# Fitting an antibody to an AsnC family regulator

How do you grip a surface where greasy side chains lie among charges and exposed backbone? Covering the nonpolar parts pays, but any polar group buried along the way needs a partner to replace its water. That was the problem posed to an antibody Fv by our target, an AsnC family transcriptional regulator from Bacillota. Every structure and binding effect here was computed, and none was measured.

The target: MSCYFEIETKPDNLSQVTDILYKNDTVTQIYRVTGRDKLHVHAVASSSDEMELFLHNVIDTLPGIVSCSCNTILSRIKDIKGLRL

The starting antibody: VH: QVQLVQSGAEVKKPGASVKVSCKASGYTFDNYMISWVRQAPGQGIEWMGWIRPYYDYTNYAQKVQGRVTMTTDRSTSTAYMDLRSLRSDDTAVYYCARGGYFRPFSSSSEPYMMVWGQGTTVTVSS VL: DVVMTQSPLSLPVTLGQPASISCRSSQSVVVSSGSNYLNWFQQRPGQSPRRLIYKASNRASGVPDRFSGSGSGTDFTLKISRVEAEDVGFYYCMQDYKGPYTFGGGTKVEIK

This is the structural model for those sequences.
């Protein structure tokens, strides 16, 4: 089960949130995106129950979160072939 | 039902240290930050920092950076604020307060500093 | 640091009359999604502070309807529509937008 998160933090909490998420094994990708203090985050769990534990224990406990949306990824129509930054 | 009960008053000499405790009850300790503030006699309120119990992440005010350590004991639901190298201008009432989180995926969200401890008077004098 | 400036410093009021307290921040406390991270606290004599208002205009649970908050960006106001004897004490604004979190200098409300 894969979820995509859009997260906005207070200015001083972006680095703490990034560090917490970086160290978490359920999180597979973290992107700093345009706009102020925003991250796009991908997470993968083996079941919906495991994802719910991640939401409750990790996402709901992040410091300084202003907003967070979560979308379940239904399918991958075109996968990443390489990152050009 | 939610309570923060702080340790008793302390009298210290300059150069000593003080460790104030804040015992929490009536909620899941791991889920909320604990913030520390102080109020010198006849003065306003000054924020000192916060700690997140589960991860032990801290954020300290620059004025006390290097002299303060905030810790938790999750088994007793107790937060601690240790202030070292005390000076006379550290004389204040010290408060703990439960922080709120924005909780996008649970049924409750609470504002920051909704619940306060009763305060601990620390006096630093020669 | 974000500096919070309150006015007036002392506010004598007549029972039953309105009161208004101003708070100005040295920089904006609004996040990109529009929320203002500005709070109001009341401290009665000899007591711990208690929250009145969060996110500029939301009353905390158990706070009477006579308290209201307004404002955006850098300019904020706490209003008491009809002052009661129990409203005596100090009032503080506080920003929790950017660390270190900072309080205004306080406004003493007293009955004249």
């Amino acid at each position: 089960m894969s979820c995509y998160f859009e997260i906005e933090t207070k200015p001083d909490n972006l680095s703490q949130v990034t560090d917490i998420l970086y160290k978490n094994d359920t999180v597979t990708q973290i992107y700093r995106v345009t706009g102020r203090d925003k991250l796009h985050v991908h997470a993968v769990a083996s079941s919906s129950d495991e994802m719910e534990l991640f939401l409750h224990n990790v996402i709901d406990t992040l410091p300084g979160i202003v907003s967070c949306s979560c979308n379940t990824i239904l399918s991958r129509i075109k996968d990443i072939k390489g990152l050009r930054l | 039902q939610v309570q923060l009960v702080q340790s008793g008053a302390e009298v210290k000499k300059p150069g000593a240290s003080v460790k104030v405790s804040c015992k929490a009850s009536g909620y899941t300790f791991d889920n909320y930050m604990i913030s520390w503030v102080r109020q010198a006699p006849g003065q306003g309120i000054e924020w000192m920092g916060w700690i997140r119990p589960y991860y032990d992440y801290t954020n300290y005010a620059q004025k006390v950076q290097g002299r303060v350590t905030m810790t938790t004991d999750r088994s007793t639901s107790t937060a601690y604020m240790d202030l070292r190298s005390l000076r006379s201008d550290d004389t204040a009432v010290y408060y703990c307060a439960r922080g709120g989180y924005f909780r996008p995926f649970s049924s409750s969200s609470e504002p920051y500093m909704m619940v306060w401890g009763q305060g601990t008077t620390v006096t630093v004098s020669s | 640091d974000v500096v919070m400036t309150q006015s007036p410093l002392s506010l004598p009021v007549t029972l039953g009359q309105p009161a208004s307290i101003s708070c100005r921040s040295s920089q904006s406390v609004v996040v990109s999604s529009g929320s203002n991270y500005l709070n109001w606290f009341q401290q009665r004599p000899g007591q711990s502070p208690r929250r009145l208002i969060y996110k500029a205009s939301n009353r905390a649970s158990g706070v009477p309807d006579r308290f209201s908050g307004s404002g955006s960006g850098t300019d904020f106001t706490l209003k008491i529509s009809r002052v009661e004897a129990e409203d005596v004490g100090f009032y503080y604004c506080m920003q929790d937008y950017k660390g270190p979190y900072t309080f205004g200098g306080g406004t003493k409300v007293e009955i004249k």

H: and L: mark the heavy and light chains, and unprefixed residues belong to the target. Numbering is sequential along each chain.

At the start, CDR-H3 laid H:Phe105 against a nonpolar patch including Leu55, Ile59 and Cys68, while its backbone hydrogen-bonded to Asp60. CDR-H2 met Ile20 and Thr61, and L:Asp96 formed a salt bridge with Lys10. Each mutant was compared with its parent, the best design up to that point.

## 1. Mutant H:Y101P

What H:Y101P did to predicted binding was weaken it. H:Tyr101, in CDR-H3, had only grazed Asp60 and Leu62, yet the mutant could not be placed with confidence. Such light contacts explain little, but proline restricts the backbone and may have distorted the loop.

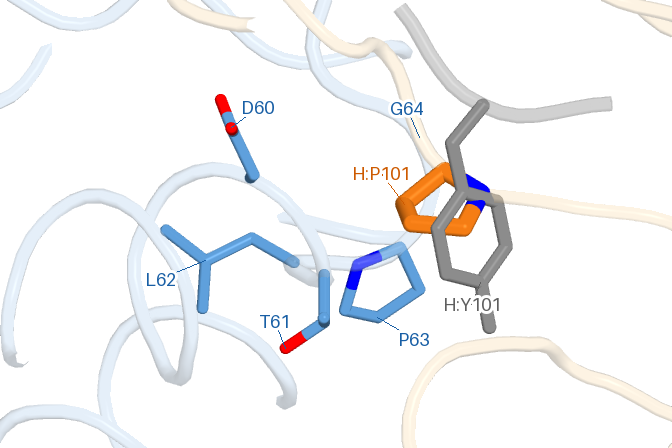
H:Y101P near Asp60 and Leu62, with the old side chain gray, the new one orange and target residues blue. In every panel, a dashed line is a polar contact in that particular model; the description keeps to bonds found in a majority of the models.

## 2. Mutant H:R103N

Our model estimated that H:R103N diminished binding. H:Arg103, also in CDR-H3, had rested against Asp60, and the mutant gave no reliable pose. A short, neutral amide probably lacked arginine's reach and its attraction to that carboxylate.

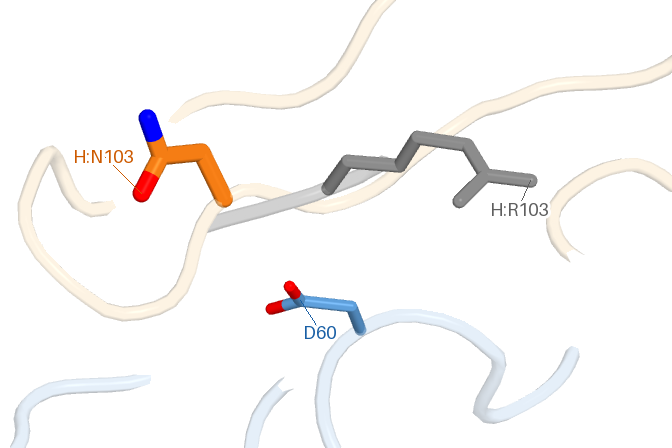
H:R103N beside the target's Asp60.

## 3. Mutant L:S33H

As for L:S33H, modelled binding was essentially unaffected, so the parent stayed. In CDR-L1, serine had hydrogen-bonded to Glu8, whereas histidine bonded to the backbone of Val66. It looked like an even trade.

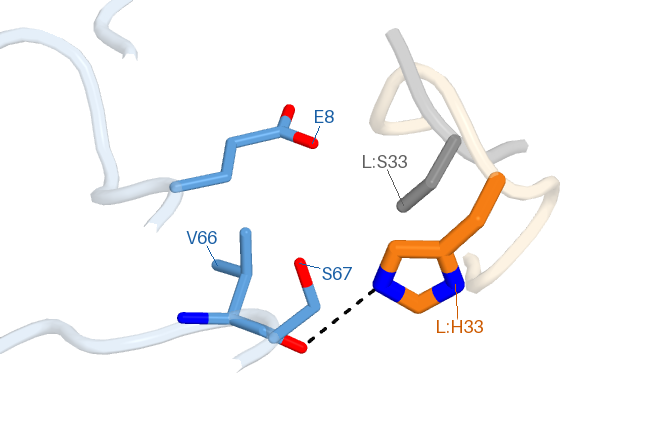
L:S33H with Glu8, Val66 and Ser67.

## 4. Mutant H:R52Y

With the parent as the baseline, H:R52Y greatly raised predicted affinity, and this mutant became the parent. The CDR-H2 arginine had hydrogen-bonded to both the side chain and backbone of Thr61. Tyrosine kept the backbone bond, still lay against Thr61, and also covered Pro63.

Nearby, H:Met33 gained contact with Pro63, while H:Tyr54 settled against Thr61 and bonded to the backbone of Asn57. Aromatic rings sit well against proline, and this one seemed to help its neighbours fit too.

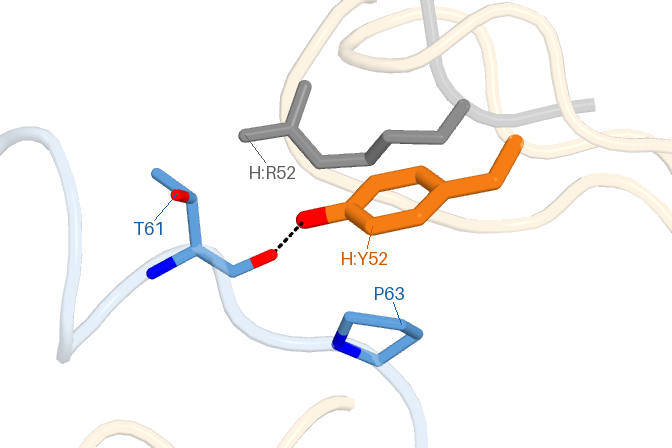
H:R52Y beside Thr61 and Pro63.

## 5. Mutant L:Y97W

What L:Y97W did to computed binding was leave it much as it was, and the mutation was not kept. L:Tyr97, in CDR-L3, had leaned on Pro11 and hydrogen-bonded to Arg36. Tryptophan retained only the proline contact, suggesting that the bond was dispensable or that the larger ring compensated.

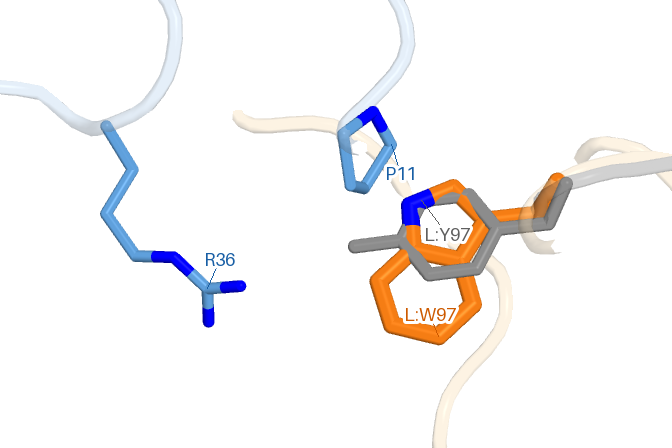
L:Y97W beside Pro11 and Arg36.

## 6. Mutant L:Y97D

Our model estimated that L:Y97D sharply diminished binding, and no trustworthy pose emerged. You might expect aspartate to pair with Arg36, but it offers Pro11 little nonpolar surface. Alongside the tryptophan result, this pointed to the ring as the valuable feature.

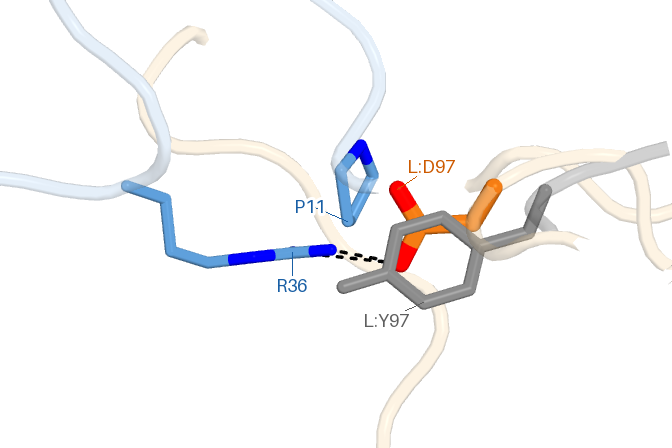
L:Y97D beside Pro11 and Arg36.

## 7. Mutant L:K98Y

In the case of L:K98Y, predicted binding improved, and the mutation was carried forward. This CDR-L3 lysine had merely brushed Asp12. Tyrosine lay against Pro11 and hydrogen-bonded to Arg36, plausibly making better use of the position.

Elsewhere, H:Tyr57 gained a hydrogen bond to Asp19, H:Ser106 gained one to Asp60, and L:Tyr97 reached Lys10. Some packing was lost, including that of H:Phe105 against Cys68.

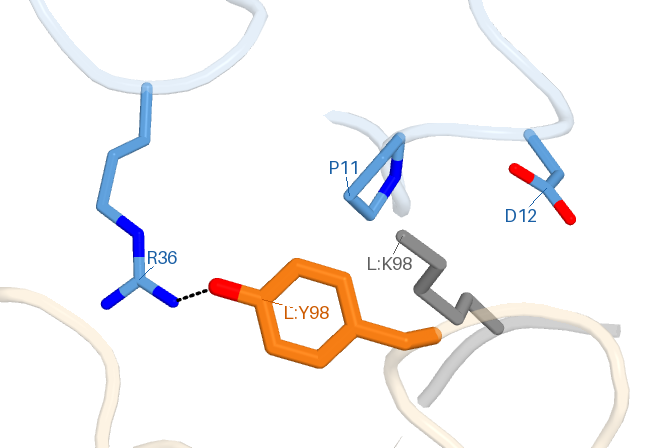
L:K98Y with Pro11, Asp12 and Arg36.

## 8. Mutant H:Y57G + H:R103G + L:G99L

Relative to the parent, H:Y57G + H:R103G + L:G99L lowered expected affinity severely, leaving no dependable pose. The glycines removed side chains that had engaged the target: H:Tyr57 at Gln16, Asp19 and Ile20, and H:Arg103 at Asp60. Leucine added bulk where the backbone of L:Gly99 had bonded to Asp12. Any of these could have been responsible.

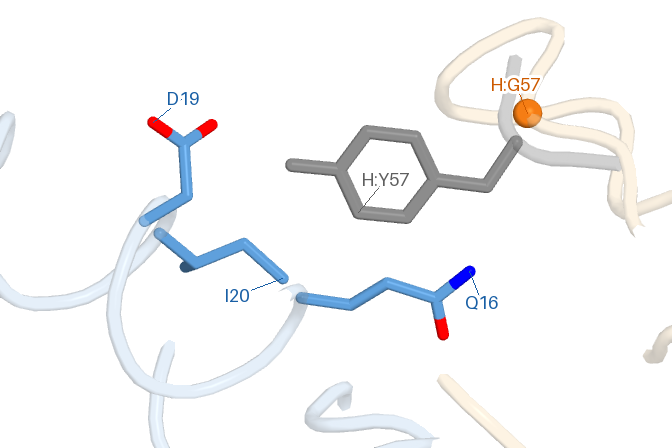
H:Y57G, laid onto the parent's pose, with Gln16, Asp19 and Ile20.

## 9. Mutant H:Y54T + H:N59W + H:R103Y

What H:Y54T + H:N59W + H:R103Y did to modelled binding was weaken it. H:Thr54 lost tyrosine's hold on Asn57 and Thr61, and H:Tyr103 stayed against Asp60 without arginine's bond to its backbone. H:Trp59 made fuller contact with Asp12 than asparagine had. The losses apparently outweighed the gains, though no single mutation could be blamed.

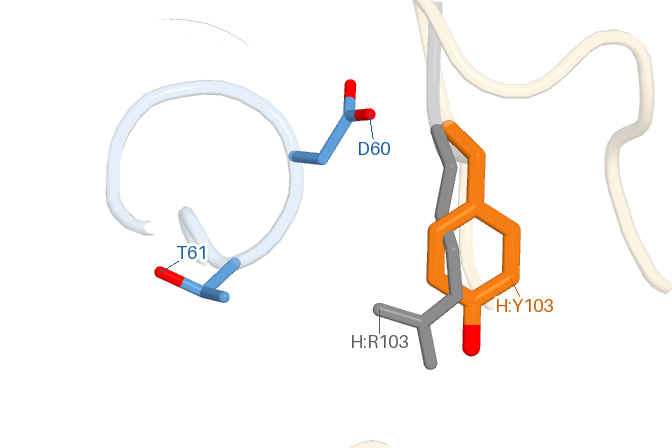
H:R103Y beside Asp60 and Thr61.

## 10. Mutant H:Y54E

Our model estimated that H:Y54E diminished binding. Glutamate found no lasting partner, giving up the packing against Thr61 and the bond to the backbone of Asn57. A carboxylate probably preferred water to this surface, and a new bond from H:Asn59 to Asp12 did not make up the difference.

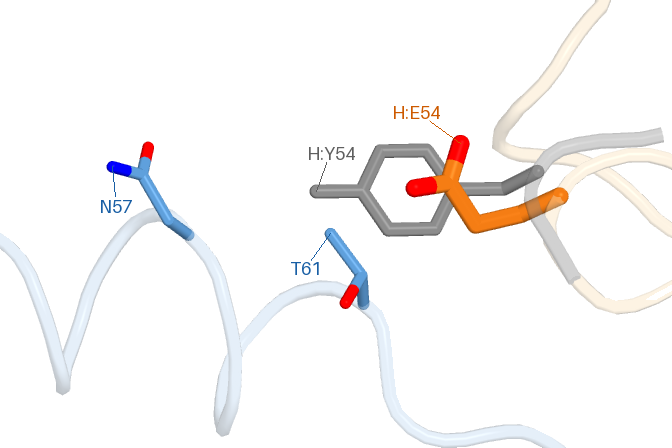
H:Y54E beside Asn57 and Thr61.

## 11. Mutant H:Y54H

When it came to H:Y54H, predicted binding was about the same, and the parent stood. Histidine also lost the Asn57 bond but, unlike glutamate, stayed against Thr61, while H:Tyr55 picked up Pro63. The comparison suggested that a ring on Thr61 mattered more than the hydrogen bond.

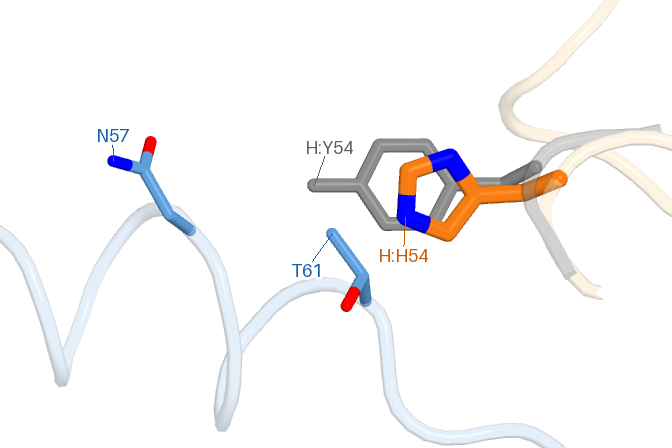
H:Y54H beside Asn57 and Thr61.

## 12. Mutant H:Y54H + H:G99S + H:F105Y

Against the parent, H:Y54H + H:G99S + H:F105Y raised computed affinity, and all three mutations were carried forward. H:His54 again rested on Thr61, and H:Ser99, like the glycine before it, made no persistent target contact. H:Tyr105 kept Leu55 and Ile59, exchanged Phe5 and Cys70 for Cys68, and bonded through its backbone to His56 as well as Asp60.

H:Y54H alone had been neutral, so the CDR-H3 mutations were the likelier source of the gain, but their effects were never separated.

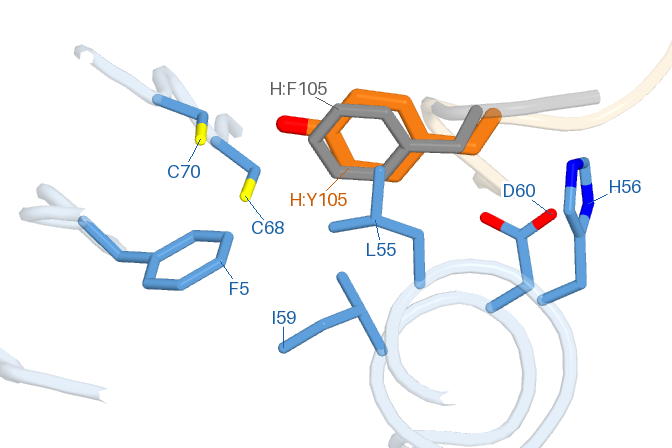
H:F105Y among Phe5, Leu55, His56, Ile59, Asp60, Cys68 and Cys70.

## 13. Mutant H:T58S + H:P104Y + L:Y37F

What H:T58S + H:P104Y + L:Y37F did to predicted binding was weaken it greatly. H:Pro104 had nestled against Ile59, Asp60 and Cys68. Tyrosine lay on Cys68 and Ser69, with its backbone bonded to Asp60, while H:Phe102 lost its packing on Val66 and H:Arg103 its packing on Asp60.

H:Thr58 had hardly reached the target, and L:Phe37 preserved the contacts with Lys10 and Val66. A loop reshaped by losing its proline was therefore a reasonable suspect, though unproven.

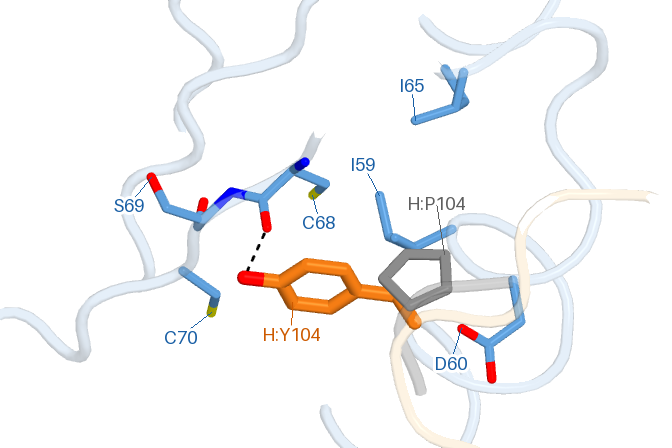
H:P104Y with Ile59, Asp60, Cys68 and Ser69.

## 14. Mutant H:Y105R

Our model estimated that H:Y105R diminished binding. Arginine formed salt bridges with Glu52 and Asp60 and still touched Leu55, so what was missing? The packing on Ile59 and Cys68 had gone, as had the backbone hydrogen bonds from this residue and H:Ser106. Salt bridges must pay for shedding water, and here they seemed a poor substitute for a well-seated ring.

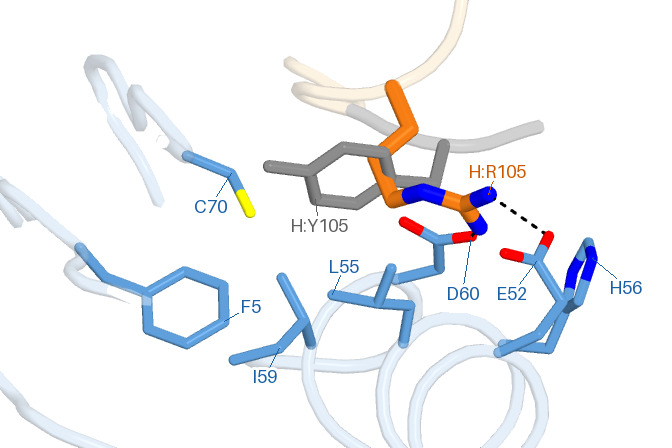
H:Y105R with Glu52, Leu55, Ile59 and Asp60.

## 15. Mutant H:Y52I

With H:Y52I, modelled binding suffered. Isoleucine kept Pro63 but lost both the packing and the hydrogen bond at Thr61, and H:Met33 came away from Pro63. Nonpolar bulk alone apparently could not replace tyrosine's reach and hydroxyl.

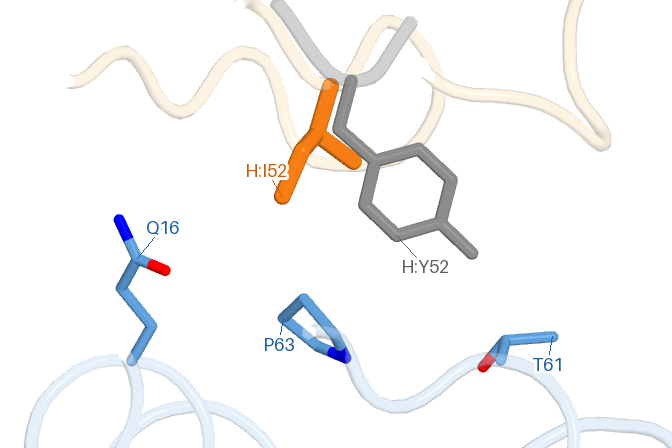
H:Y52I with Gln16, Thr61 and Pro63.

## 16. Mutant H:Y52R + H:Y105F + L:Y37F

Taking the parent as the baseline, H:Y52R + H:Y105F + L:Y37F lowered predicted affinity steeply. H:Arg52 held Thr61, but neither it nor H:Met33 covered Pro63. H:Phe105 still packed broadly and kept its backbone bonds, and L:Phe37 retained Lys10 and Val66.

The earlier gain from H:R52Y made its reversal the likeliest cause. Still, L:Y37F appeared only in combinations that fared badly, so it could not be cleared.

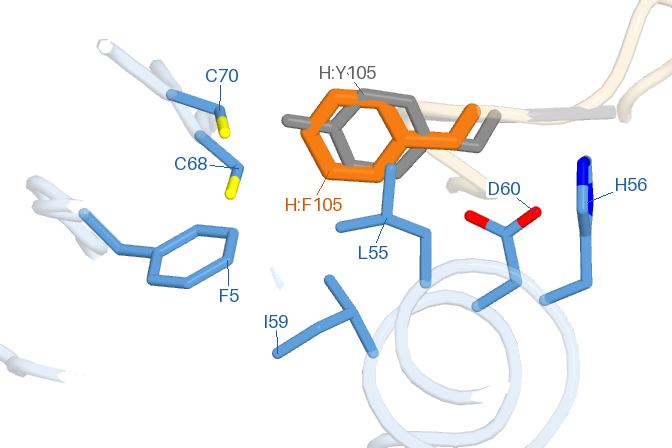
H:Y105F among Phe5, Leu55, Ile59, Cys68 and Cys70.

## What this target wants

The best design was mutant 12, carrying H:R52Y + H:Y54H + H:G99S + H:F105Y + L:K98Y. It was predicted to bind far better than the starting antibody, with moderate confidence in its interface.

Its sequence: VH: QVQLVQSGAEVKKPGASVKVSCKASGYTFDNYMISWVRQAPGQGIEWMGWIYPHYDYTNYAQKVQGRVTMTTDRSTSTAYMDLRSLRSDDTAVYYCARSGYFRPYSSSSEPYMMVWGQGTTVTVSS VL: DVVMTQSPLSLPVTLGQPASISCRSSQSVVVSSGSNYLNWFQQRPGQSPRRLIYKASNRASGVPDRFSGSGSGTDFTLKISRVEAEDVGFYYCMQDYYGPYTFGGGTKVEIK

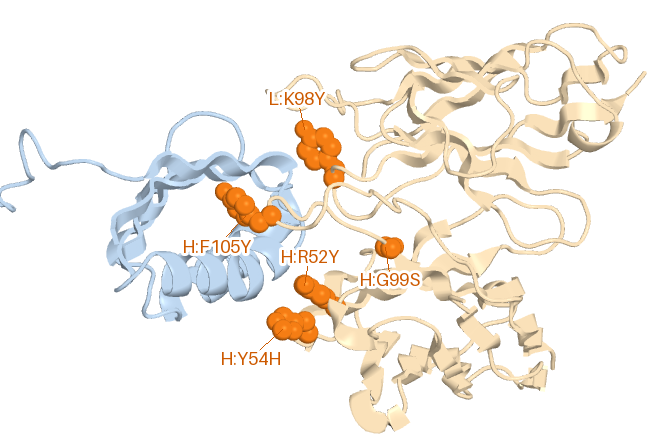
The final complex, with the target pale blue, the antibody pale orange and side chains that differ from the start as orange spheres.

The predictions favored aromatic rings on the target's prolines, with polar groups placed to meet nearby partners. The clearest case was H:Tyr52, spanning Pro63 and the backbone of Thr61. Pro11 suited L:Tyr98 together with tyrosine or tryptophan at L:97, and Thr61 accepted tyrosine or histidine at H:54.

In CDR-H3, they favored an aromatic residue at H:105 over Leu55 and Ile59, arginine at H:103, and a backbone positioned to bond with Asp60. H:Pro104, H:Tyr57 and L:Gly99 looked worth keeping, though they were changed only in combinations. The salt bridge from L:Asp96 to Lys10 persisted but went untested.

The predictions disfavored proline at H:101, isoleucine at H:52 and, most consistently, a charged side chain in place of a well-packed ring, even with an opposite charge close by.